# Reshaping an antibody interface with a bacterial monooxygenase

The target was an antibiotic biosynthesis monooxygenase from the Terrabacteria group: MEKFGLIGRLIAVPGKRDELAALLLDAAAAAESFDGCELYAVHVADDDPDGVWVTEVWRDAAAHQASLQLESTKAMIARGRALIAGFGESRKLRTLGGKGLS

The starting binder was an antibody Fv: VH: EVQLVQSGAEVKKPGESLKISCKGSGYTSKYYLIGWVRQMPGKGLEWMGDIYPEESKATYSEKFKVQVTISADKSISTAYLQWSSLKASDTAMYYCARRDVGDDEFSFGAFAYWGQGTLVTVSS VL: DIVMTQTPLSLSVTPGQPASISCRSSQSLLVDSLGNLLHWYLQKPGQSPQLLIYKASNRFSGVPDRFSGSGSGTDFTLKISRVEAEDVGVYYCSQTLQLPITFGQGTKVEIK

Computed backbone of the complex, before any changes:
């Protein structure tokens, strides 16, 4: 069954990439308790000193939307604002399956 | 019913310090930013910086980074814009404005609520 | 920095006629998961700016439906279907894709 996937690049304030990545790993840990979150992975690339990438898989778009209304999600976004200079590449995806997914 | 009320107009001399305030009310969430926007006489709008009052974390435009300090006192829902030494070129209208977290997206939204402005006049 | 360019810079409109303001950004403001991070404000004479349109096409609460926004990527338009006397002022577009937040130069709308 197809799932709702997201991939996106957040642009950190110069010098803050590692701090932003750590914040997003906290979000990943919190996502273990989110209804419908099936994958939340945080990445950095060696040739992208300011970018932090996140890949997500959710049961459906509604589960993802519901997570945005959580108090914990709002707190995390507000904490991250001082670390984020902007938003880069992103895609909504139809996740067709794969190893590590149900 | 979010309201932002700024401190009154100021007439100052070059070299003097100044701290102006922006007090909010009608809040339903503590997850918001307060931004400061300058408008020089007859000119457009310039973003100076934002602050997340809950954690006192400010982000500055590079143009204003060394010229002003942005701070907040969350216990009284108030943000501040502060100069240590005013210049005649600081004569302008200064607005505070609020952006909410969770306005249906991960990102902060537009400046939805604005203060009435504080006119700062620095005469040489 | 993302440069926001508005055209025209000044516009005189006969009451009841439509008006159209263009805003162009130096790079795409579209984020697939968030939409277009482009917003429109009106500053009426002697007043603070007020939000009209957020994320290119969404009217803010209390904004009359004669105001509409359109466009995507780098090209955006604000339209007023029938200009009224209370619509005079300076219109600004702004982006929140990347810091620093930047505004267009403004478009002054007058009644002729």
């Amino acid at each position: 069954m197809e799932k709702f996937g997201l991939i996106g690049r957040l642009i950190a304030v110069p010098g803050k990439r590692d701090e932003l990545a750590a914040l997003l790993l906290d979000a990943a840990a919190a996502a273990e308790s989110f209804d419908g979150c099936e994958l939340y992975a945080v990445h950095v690339a060696d040739d992208d000193p300011d970018g932090v990438w996140v890949t997500e898989v959710w049961r459906d778009a509604a589960a993802h939307q519901a997570s945005l209304q959580l108090e914990s999600t709002k707190a995390m976004i507000a904490r991250g604002r001082a670390l984020i200079a902007g938003f880069g590449e992103s895609r909504k995806l139809r996740t067709l399956g794969g190893k590590g997914l149900s | 019913e979010v309201q932002l009320v700024q401190s009154g107009a100021e007439v100052k001399k070059p070299g003097e310090s100044l701290k102006i305030s922006c007090k909010g009310s009608g809040y339903t969430s503590k997850y918001y930013l307060i931004g400061w926007v300058r408008q020089m006489p007859g000119k457009g709008l310039e973003w100076m910086g934002d602050i997340y009052p809950e954690e006192s974390k400010a982000t500055y435009s590079e143009k204003f980074k060394v010229q002003v300090t942005i701070s907040a006192d969350k216990s009284i829902s108030t943000a501040y814009l502060q100069w240590s030494s005013l210049k005649a070129s600081d004569t302008a209208m200064y607005y505070c404005a609020r952006r909410d977290v969770g306005d249906d997206e991960f990102s902060f939204g537009a400046f939805a609520y604005w203060g009435q402005g504080t006119l700062v006049t620095v005469s040489s | 920095d993302i440069v926001m360019t508005q055209t025209p810079l000044s516009l005189s409109v006969t009451p009841g006629q439509p008006a159209s303001i263009s805003c162009r950004s130096s790079q795409s403001l579209l984020v697939d998961s968030l939409g277009n991070l482009l917003h429109w404000y009106l500053q009426k004479p002697g007043q603070s700016p007020q939000l009209l349109i957020y994320k290119a096409s969404n009217r803010f609460s209390g904004v009359p439906d004669r105001f509409s926004g359109s466009g995507s990527g780098t090209d955006f338009t604000l339209k007023i279907s029938r200009v009224e006397a209370e619509d005079v002022g300076v219109y600004y577009c702004s982006q929140t894709l990347q810091l620093p937040i930047t505004f267009g130069q403004g478009t002054k709308v007058e009644i002729k």

All structures and binding effects described here were computed, and none was measured in an experiment. The prefixes H: and L: mark the antibody's heavy and light chains, while target residues carry no prefix. Numbering is sequential along each chain.

In the starting model, the heavy chain covered a helical stretch from E71 to A82. The light chain followed a strand from A85 to K92, hydrogen bonding to its backbone and resting against F87. Each new design was built on the best so far, called the working design, and compared with it.

## The helix and the strand

The first design paired H:Y31M in CDR-H1 with L:L99W in CDR-L3, and it came out far behind in the prediction. Methionine stayed against K74 and A75 but lost the tyrosine's hydrogen bond to E71 and its contact with A78. Tryptophan kept the backbone bond to A85 and reached R81 and I84. Elsewhere, R79 lost its contact with H:Y52 and its salt bridge with H:E55. Neither swap could be blamed alone.

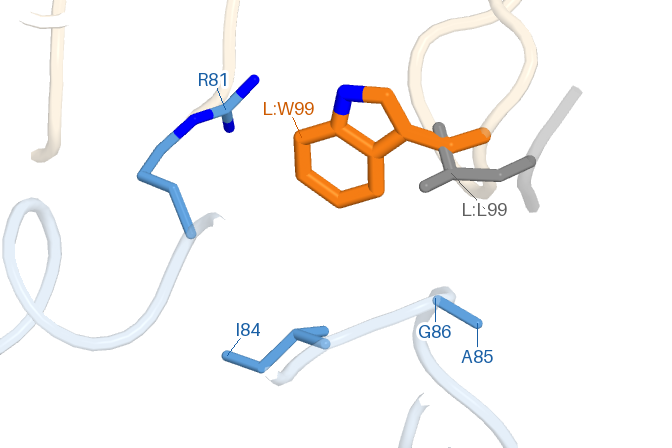
L:L99W is shown beside R81, I84, A85 and G86, with the old side chain gray, the new one orange and target residues blue. These views use one predicted model apiece and draw its polar contacts as dashes; a bond that most other predictions lack is treated as absent in the text.

Combining L:L99W with L:D32W in CDR-L1 was predicted to be deleterious. L:W32 lay along S90, R91 and K92 but gave up the aspartate's hydrogen bond to the K92 backbone, while L:W99 again reached R81. H:Y52 and H:E55 both let go of R79, suggesting that bulk at L:99 might have shifted the antibody on the helix.

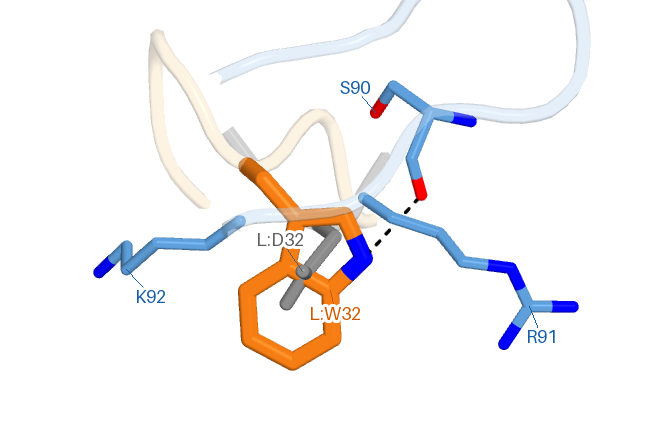
L:D32W is shown with S90, R91 and K92.

H:D103G, in CDR-H3, scored level with the starting design. The aspartate had made no lasting contact, and glycine only grazed L68, Q69 and K74, so there was probably little to gain or lose.

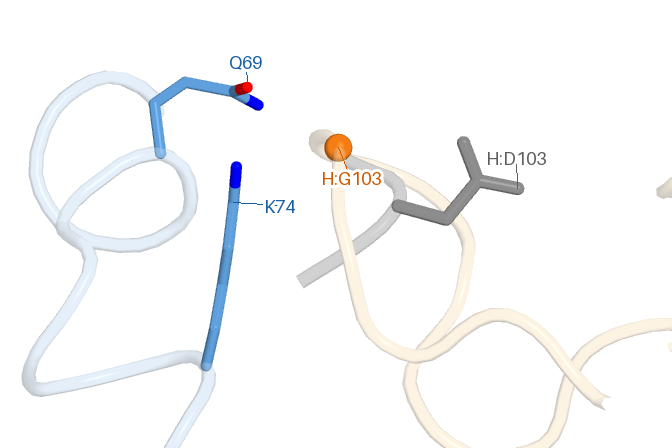
H:D103G appears near Q69 and K74, with the old binder laid onto the new pose.

Together, H:F106Y and H:F108Y were predicted to be neutral. Each added a hydroxyl to a CDR-H3 ring. H:Y106 came away from I77, while H:Y108 kept I77 and R81 and traded A78 for F87. Nearby, H:E105 met L68, and the gains and losses may have cancelled.

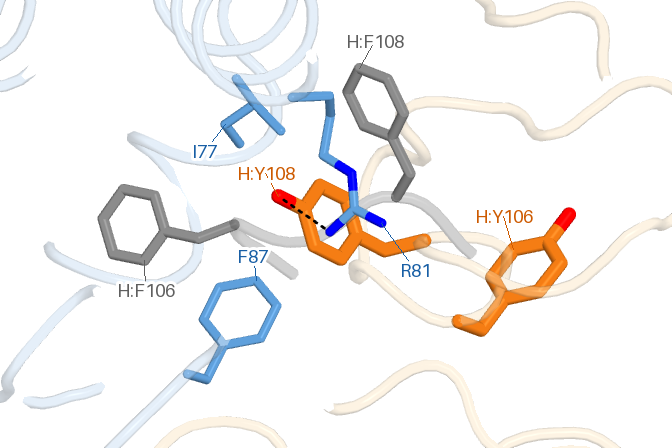
H:F106Y and H:F108Y appear with I77, R81 and F87, the old binder overlaid on the new pose.

H:Y31F was expected to leave affinity about unchanged. Without its hydroxyl, the ring lost the E71 hydrogen bond and the A78 contact but still leaned on E71, K74 and A75. That bond therefore seemed to contribute little, as is common where water can substitute. The starting sequence remained the working design.

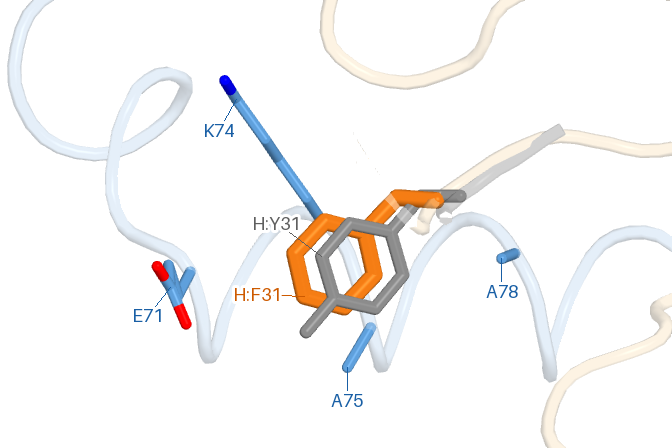
H:Y31F is shown against E71, K74, A75 and A78.

## CDR-H3 and its surroundings

H:G109I came out ahead in the prediction and was carried forward. Neither glycine nor isoleucine held a steady contact with the target, yet H:D50 gained a salt bridge to R81, and H:F106 gained contact with M76. Replacing flexible glycine with a branched side chain may have steadied CDR-H3 and positioned its neighbors.

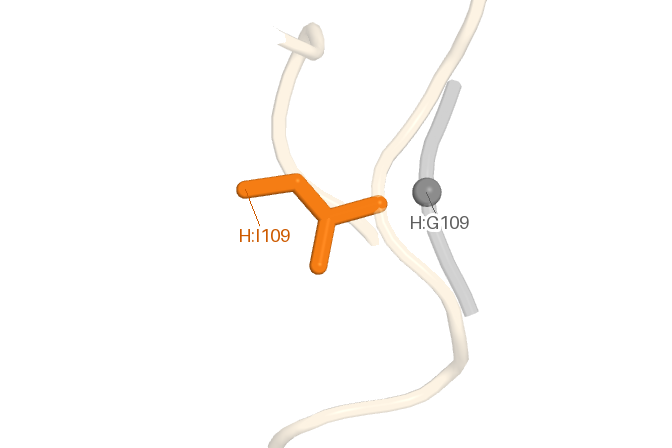
H:G109I is shown with no target residue close enough to draw.

A design carrying H:F106H and L:D32E scored below this new working design. The phenylalanine had been nestled among L10, L24, M76, I77 and I84, a hydrophobic pocket where the more polar histidine found no lasting hold. L:E32 preserved the aspartate's strand contacts, but the H:D50 salt bridge and a hydrogen bond from H:E105 to the target's H64 disappeared. The vacated pocket was a plausible cause, though the swaps were not separated.

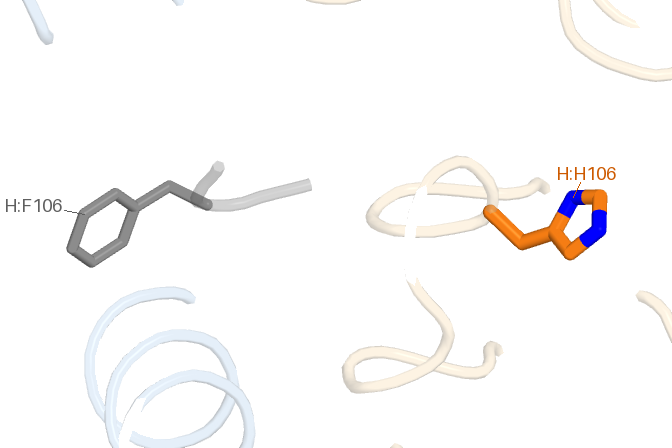
H:F106H is shown with the old binder laid onto the new pose and no target residue within drawing range.

## Around R79, R81 and S90

In CDR-H2, H:K57R was predicted to be neutral and was not kept. Lysine had only brushed A82, whereas arginine formed a salt bridge with E19 and a hydrogen bond to the R79 backbone. It also brought its positive charge close to that of R79, which may have offset those gains.

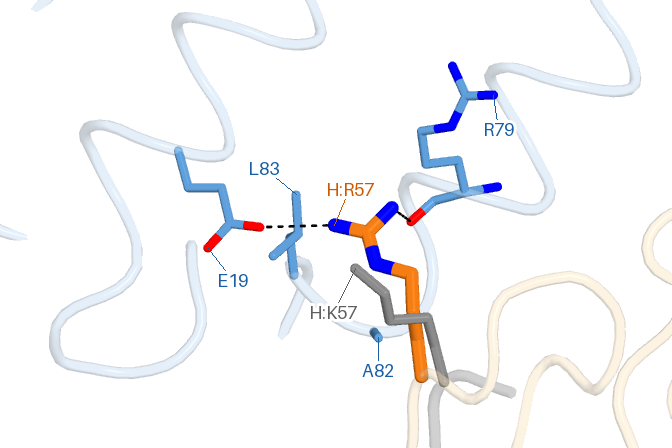
H:K57R is shown among E19, R79, A82 and L83.

The charge reversal H:D50K, also in CDR-H2, was expected to reduce affinity sharply. Lysine could hydrogen bond to the R81 backbone, but it replaced a salt bridge with neighboring positive charges. H:E105 also lost H64, and new contacts from H:K57 and H:T59 did not compensate. With H:R99 also near R81, this spot probably had little tolerance for more positive charge.

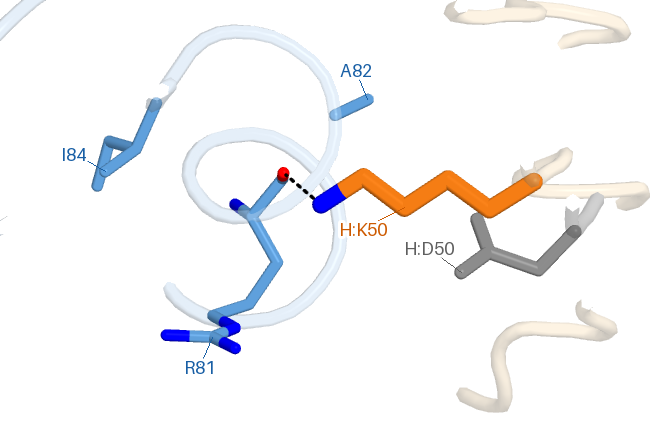
H:D50K is shown beside R81, A82 and I84.

L:S33A, in CDR-L1, scored about the same as the working design and was set aside. The serine's side-chain hydrogen bond to S90 vanished while the backbone bond survived, suggesting that the hydroxyl was dispensable.

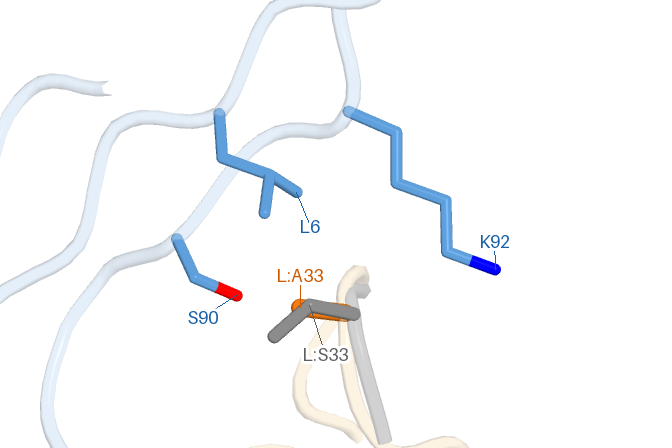
L:S33A appears with the target's L6, S90 and K92.

H:Y52F came out behind in the prediction. This CDR-H2 ring stayed on A78 but no longer reached R79. The hydroxyl may have helped seat it beside the polar arginine, although no hydrogen bond had been modelled there.

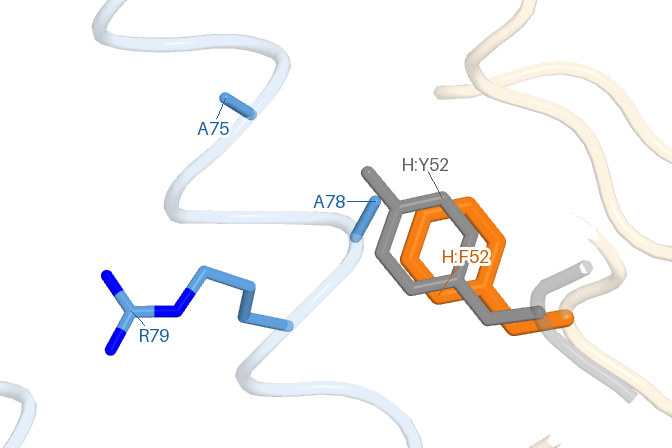
H:Y52F is shown against A75, A78 and R79.

H:L33D, in CDR-H1, was predicted to be deleterious. Leucine had rested against R81, and aspartate formed a salt bridge with it instead. However, H:D50 lost its own bridge, and H:F108 shifted from I77 to I84. The swap apparently just relocated an ion pair at the cost of nonpolar support for the arginine.

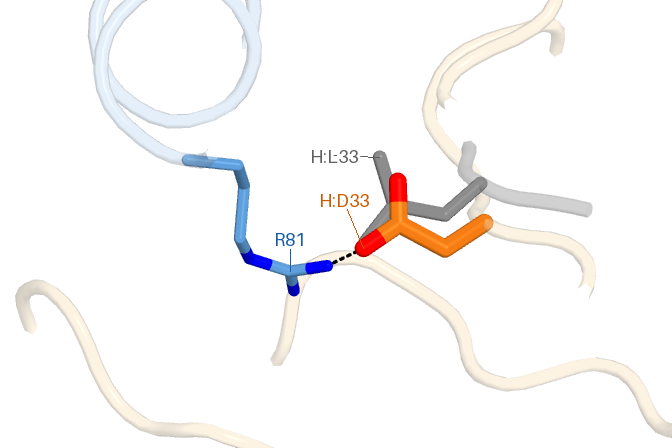
H:L33D is shown next to R81.

The pair H:D50Y and H:F106V scored far below the working design. The complex could not be placed reliably, so no new contacts could explain the result. Chemically, the swaps removed R81's acidic partner and shortened the side chain that had occupied the pocket, and either could have mattered.

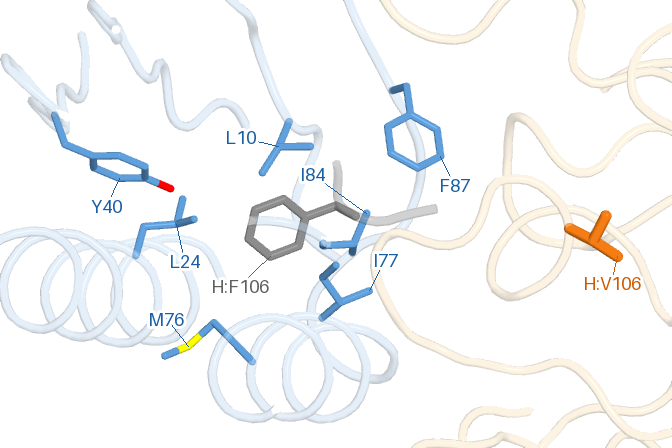
H:F106V is laid onto the earlier design's pose among the target's L10, L24, Y40, M76, I77, I84 and F87.

H:Y31M, H:Y52F and L:D32E were together expected to reduce affinity. The hydrogen bonds to E71 and the K92 backbone were lost, and H:F106 slipped from M76 and I77. H:Y52F had already been unfavorable alone, but here the phenylalanine still touched R79, so losing that contact was an uncertain explanation for its effect.

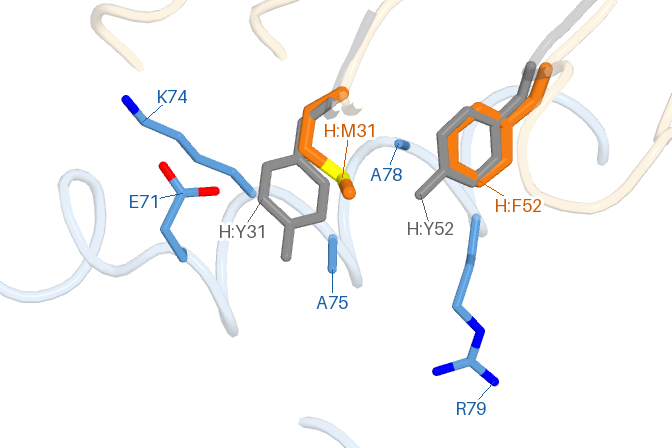
H:Y31M and H:Y52F are shown along E71, K74, A75, A78 and R79.

Shortening a CDR-H2 acid with H:E55D made little difference to the prediction, and the working design stood. Glutamate had formed a salt bridge with R79, while aspartate fell short of the target. This bridge seemed to matter much less than the one at R81.

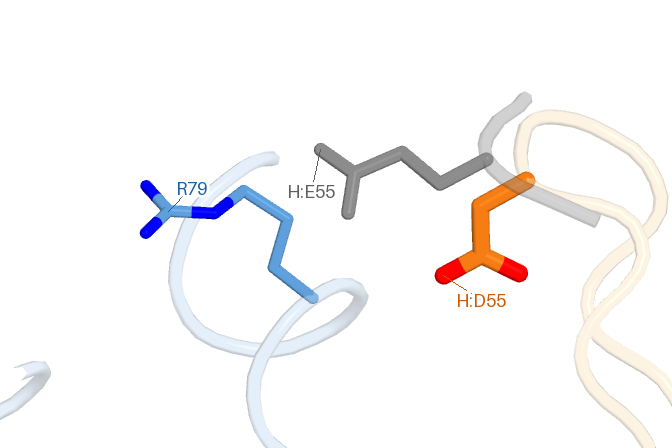
H:E55D is shown with R79.

## F87 and the strand edge

H:S107T in CDR-H3, combined with L:S33A, was predicted to be beneficial, and both swaps joined the working design. H:S107 had only skimmed I77 and F87, whereas threonine, with its extra methyl group, settled against F87. L:A33 again kept just the backbone bond to S90, while H:Y31 lost its bond to E71 and L:D32 its bond to S90. Since L:S33A alone had been neutral, threonine was the likelier source of the gain.

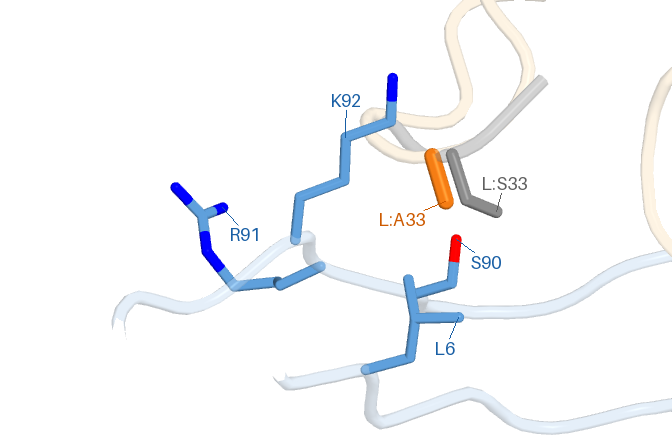
L:S33A is shown with the target's L6, S90, R91 and K92.

A design with H:L33F, L:D32E and L:L97K came out far behind in the prediction. In CDR-L3, lysine preserved the backbone bond to F87 but lost the leucine's nonpolar contact with it. H:F33 touched A82 as well as R81, and the H:D50 salt bridge disappeared, perhaps through crowding. L:E32 bonded to S90 but not to K92. Any of these changes could have contributed.

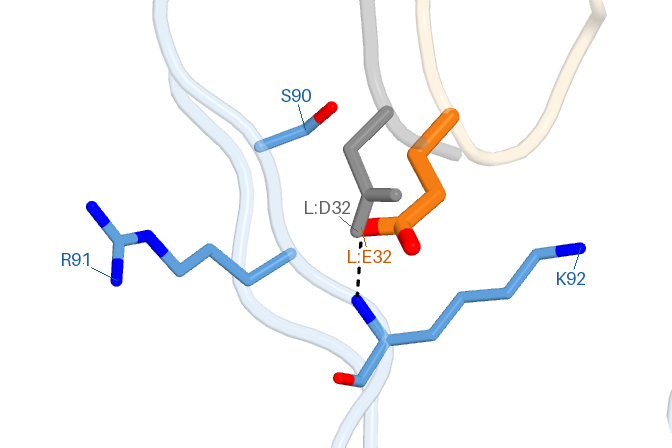
L:D32E is shown beside S90, R91 and K92.

L:L34Y in CDR-L1, with L:T96V and L:I101L in CDR-L3, scored above the working design, and all three swaps were kept. Tyrosine took over the leucine's contact with F87, offering it an aromatic partner. Positions L:96 and L:101 remained at the fringes of F87 and R81, respectively. In the heavy chain, H:Y31 regained its E71 bond, H:V101 met A78 and H:E105 met L68, while H:F106 left I77 and I84. The contacts did not single out a cause.

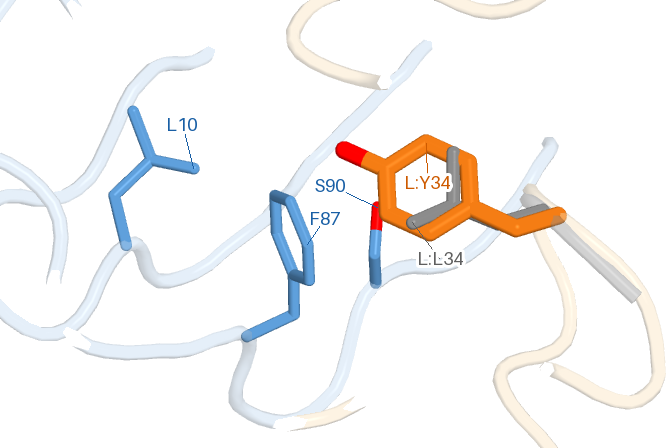
L:L34Y is shown with the target's L10, F87 and S90.

## The whole interface

The best design overall carried H:S107T, H:G109I, L:S33A, L:L34Y, L:T96V and L:I101L. It came out far ahead of the start in the prediction, with a confidently modelled interface.

Its sequence was: VH: EVQLVQSGAEVKKPGESLKISCKGSGYTSKYYLIGWVRQMPGKGLEWMGDIYPEESKATYSEKFKVQVTISADKSISTAYLQWSSLKASDTAMYYCARRDVGDDEFTFIAFAYWGQGTLVTVSS VL: DIVMTQTPLSLSVTPGQPASISCRSSQSLLVDAYGNLLHWYLQKPGQSPQLLIYKASNRFSGVPDRFSGSGSGTDFTLKISRVEAEDVGVYYCSQVLQLPLTFGQGTKVEIK

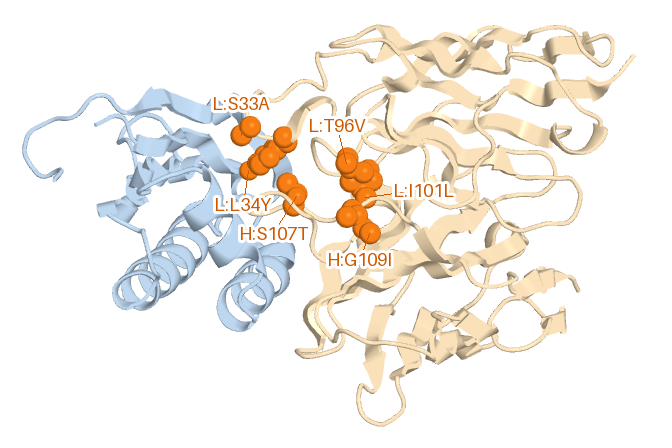
The final complex is shown with the target pale blue, the binder pale orange and the side chains that differ from the start as orange spheres.

On the helix, the predictions favored an acid at H:50 to pair with R81, supported by leucine at H:33 and an aromatic ring at H:108. They favored tyrosine at H:52 and, less directly, phenylalanine at H:106 for the pocket around L10, L24 and M76. Isoleucine at H:109 appeared to help through loop shape. Either tyrosine or phenylalanine served at H:31, and H:55, H:57 and H:103 tolerated the swaps tried.

Along the strand, the favored designs kept backbone hydrogen bonds to A85, F87 and S90, with aspartate at L:32 reaching K92. The best surrounded F87 with uncharged side chains: threonine at H:107, tyrosine at L:34 and leucine at L:97.

The predictions argued against a positive charge at H:50, an acid at H:33 and removal of the H:52 hydroxyl. Tryptophan at L:32 or L:99, glutamate at L:32, lysine at L:97, methionine at H:31, phenylalanine at H:33 and histidine or valine at H:106 were also disfavored, though only as parts of combined designs.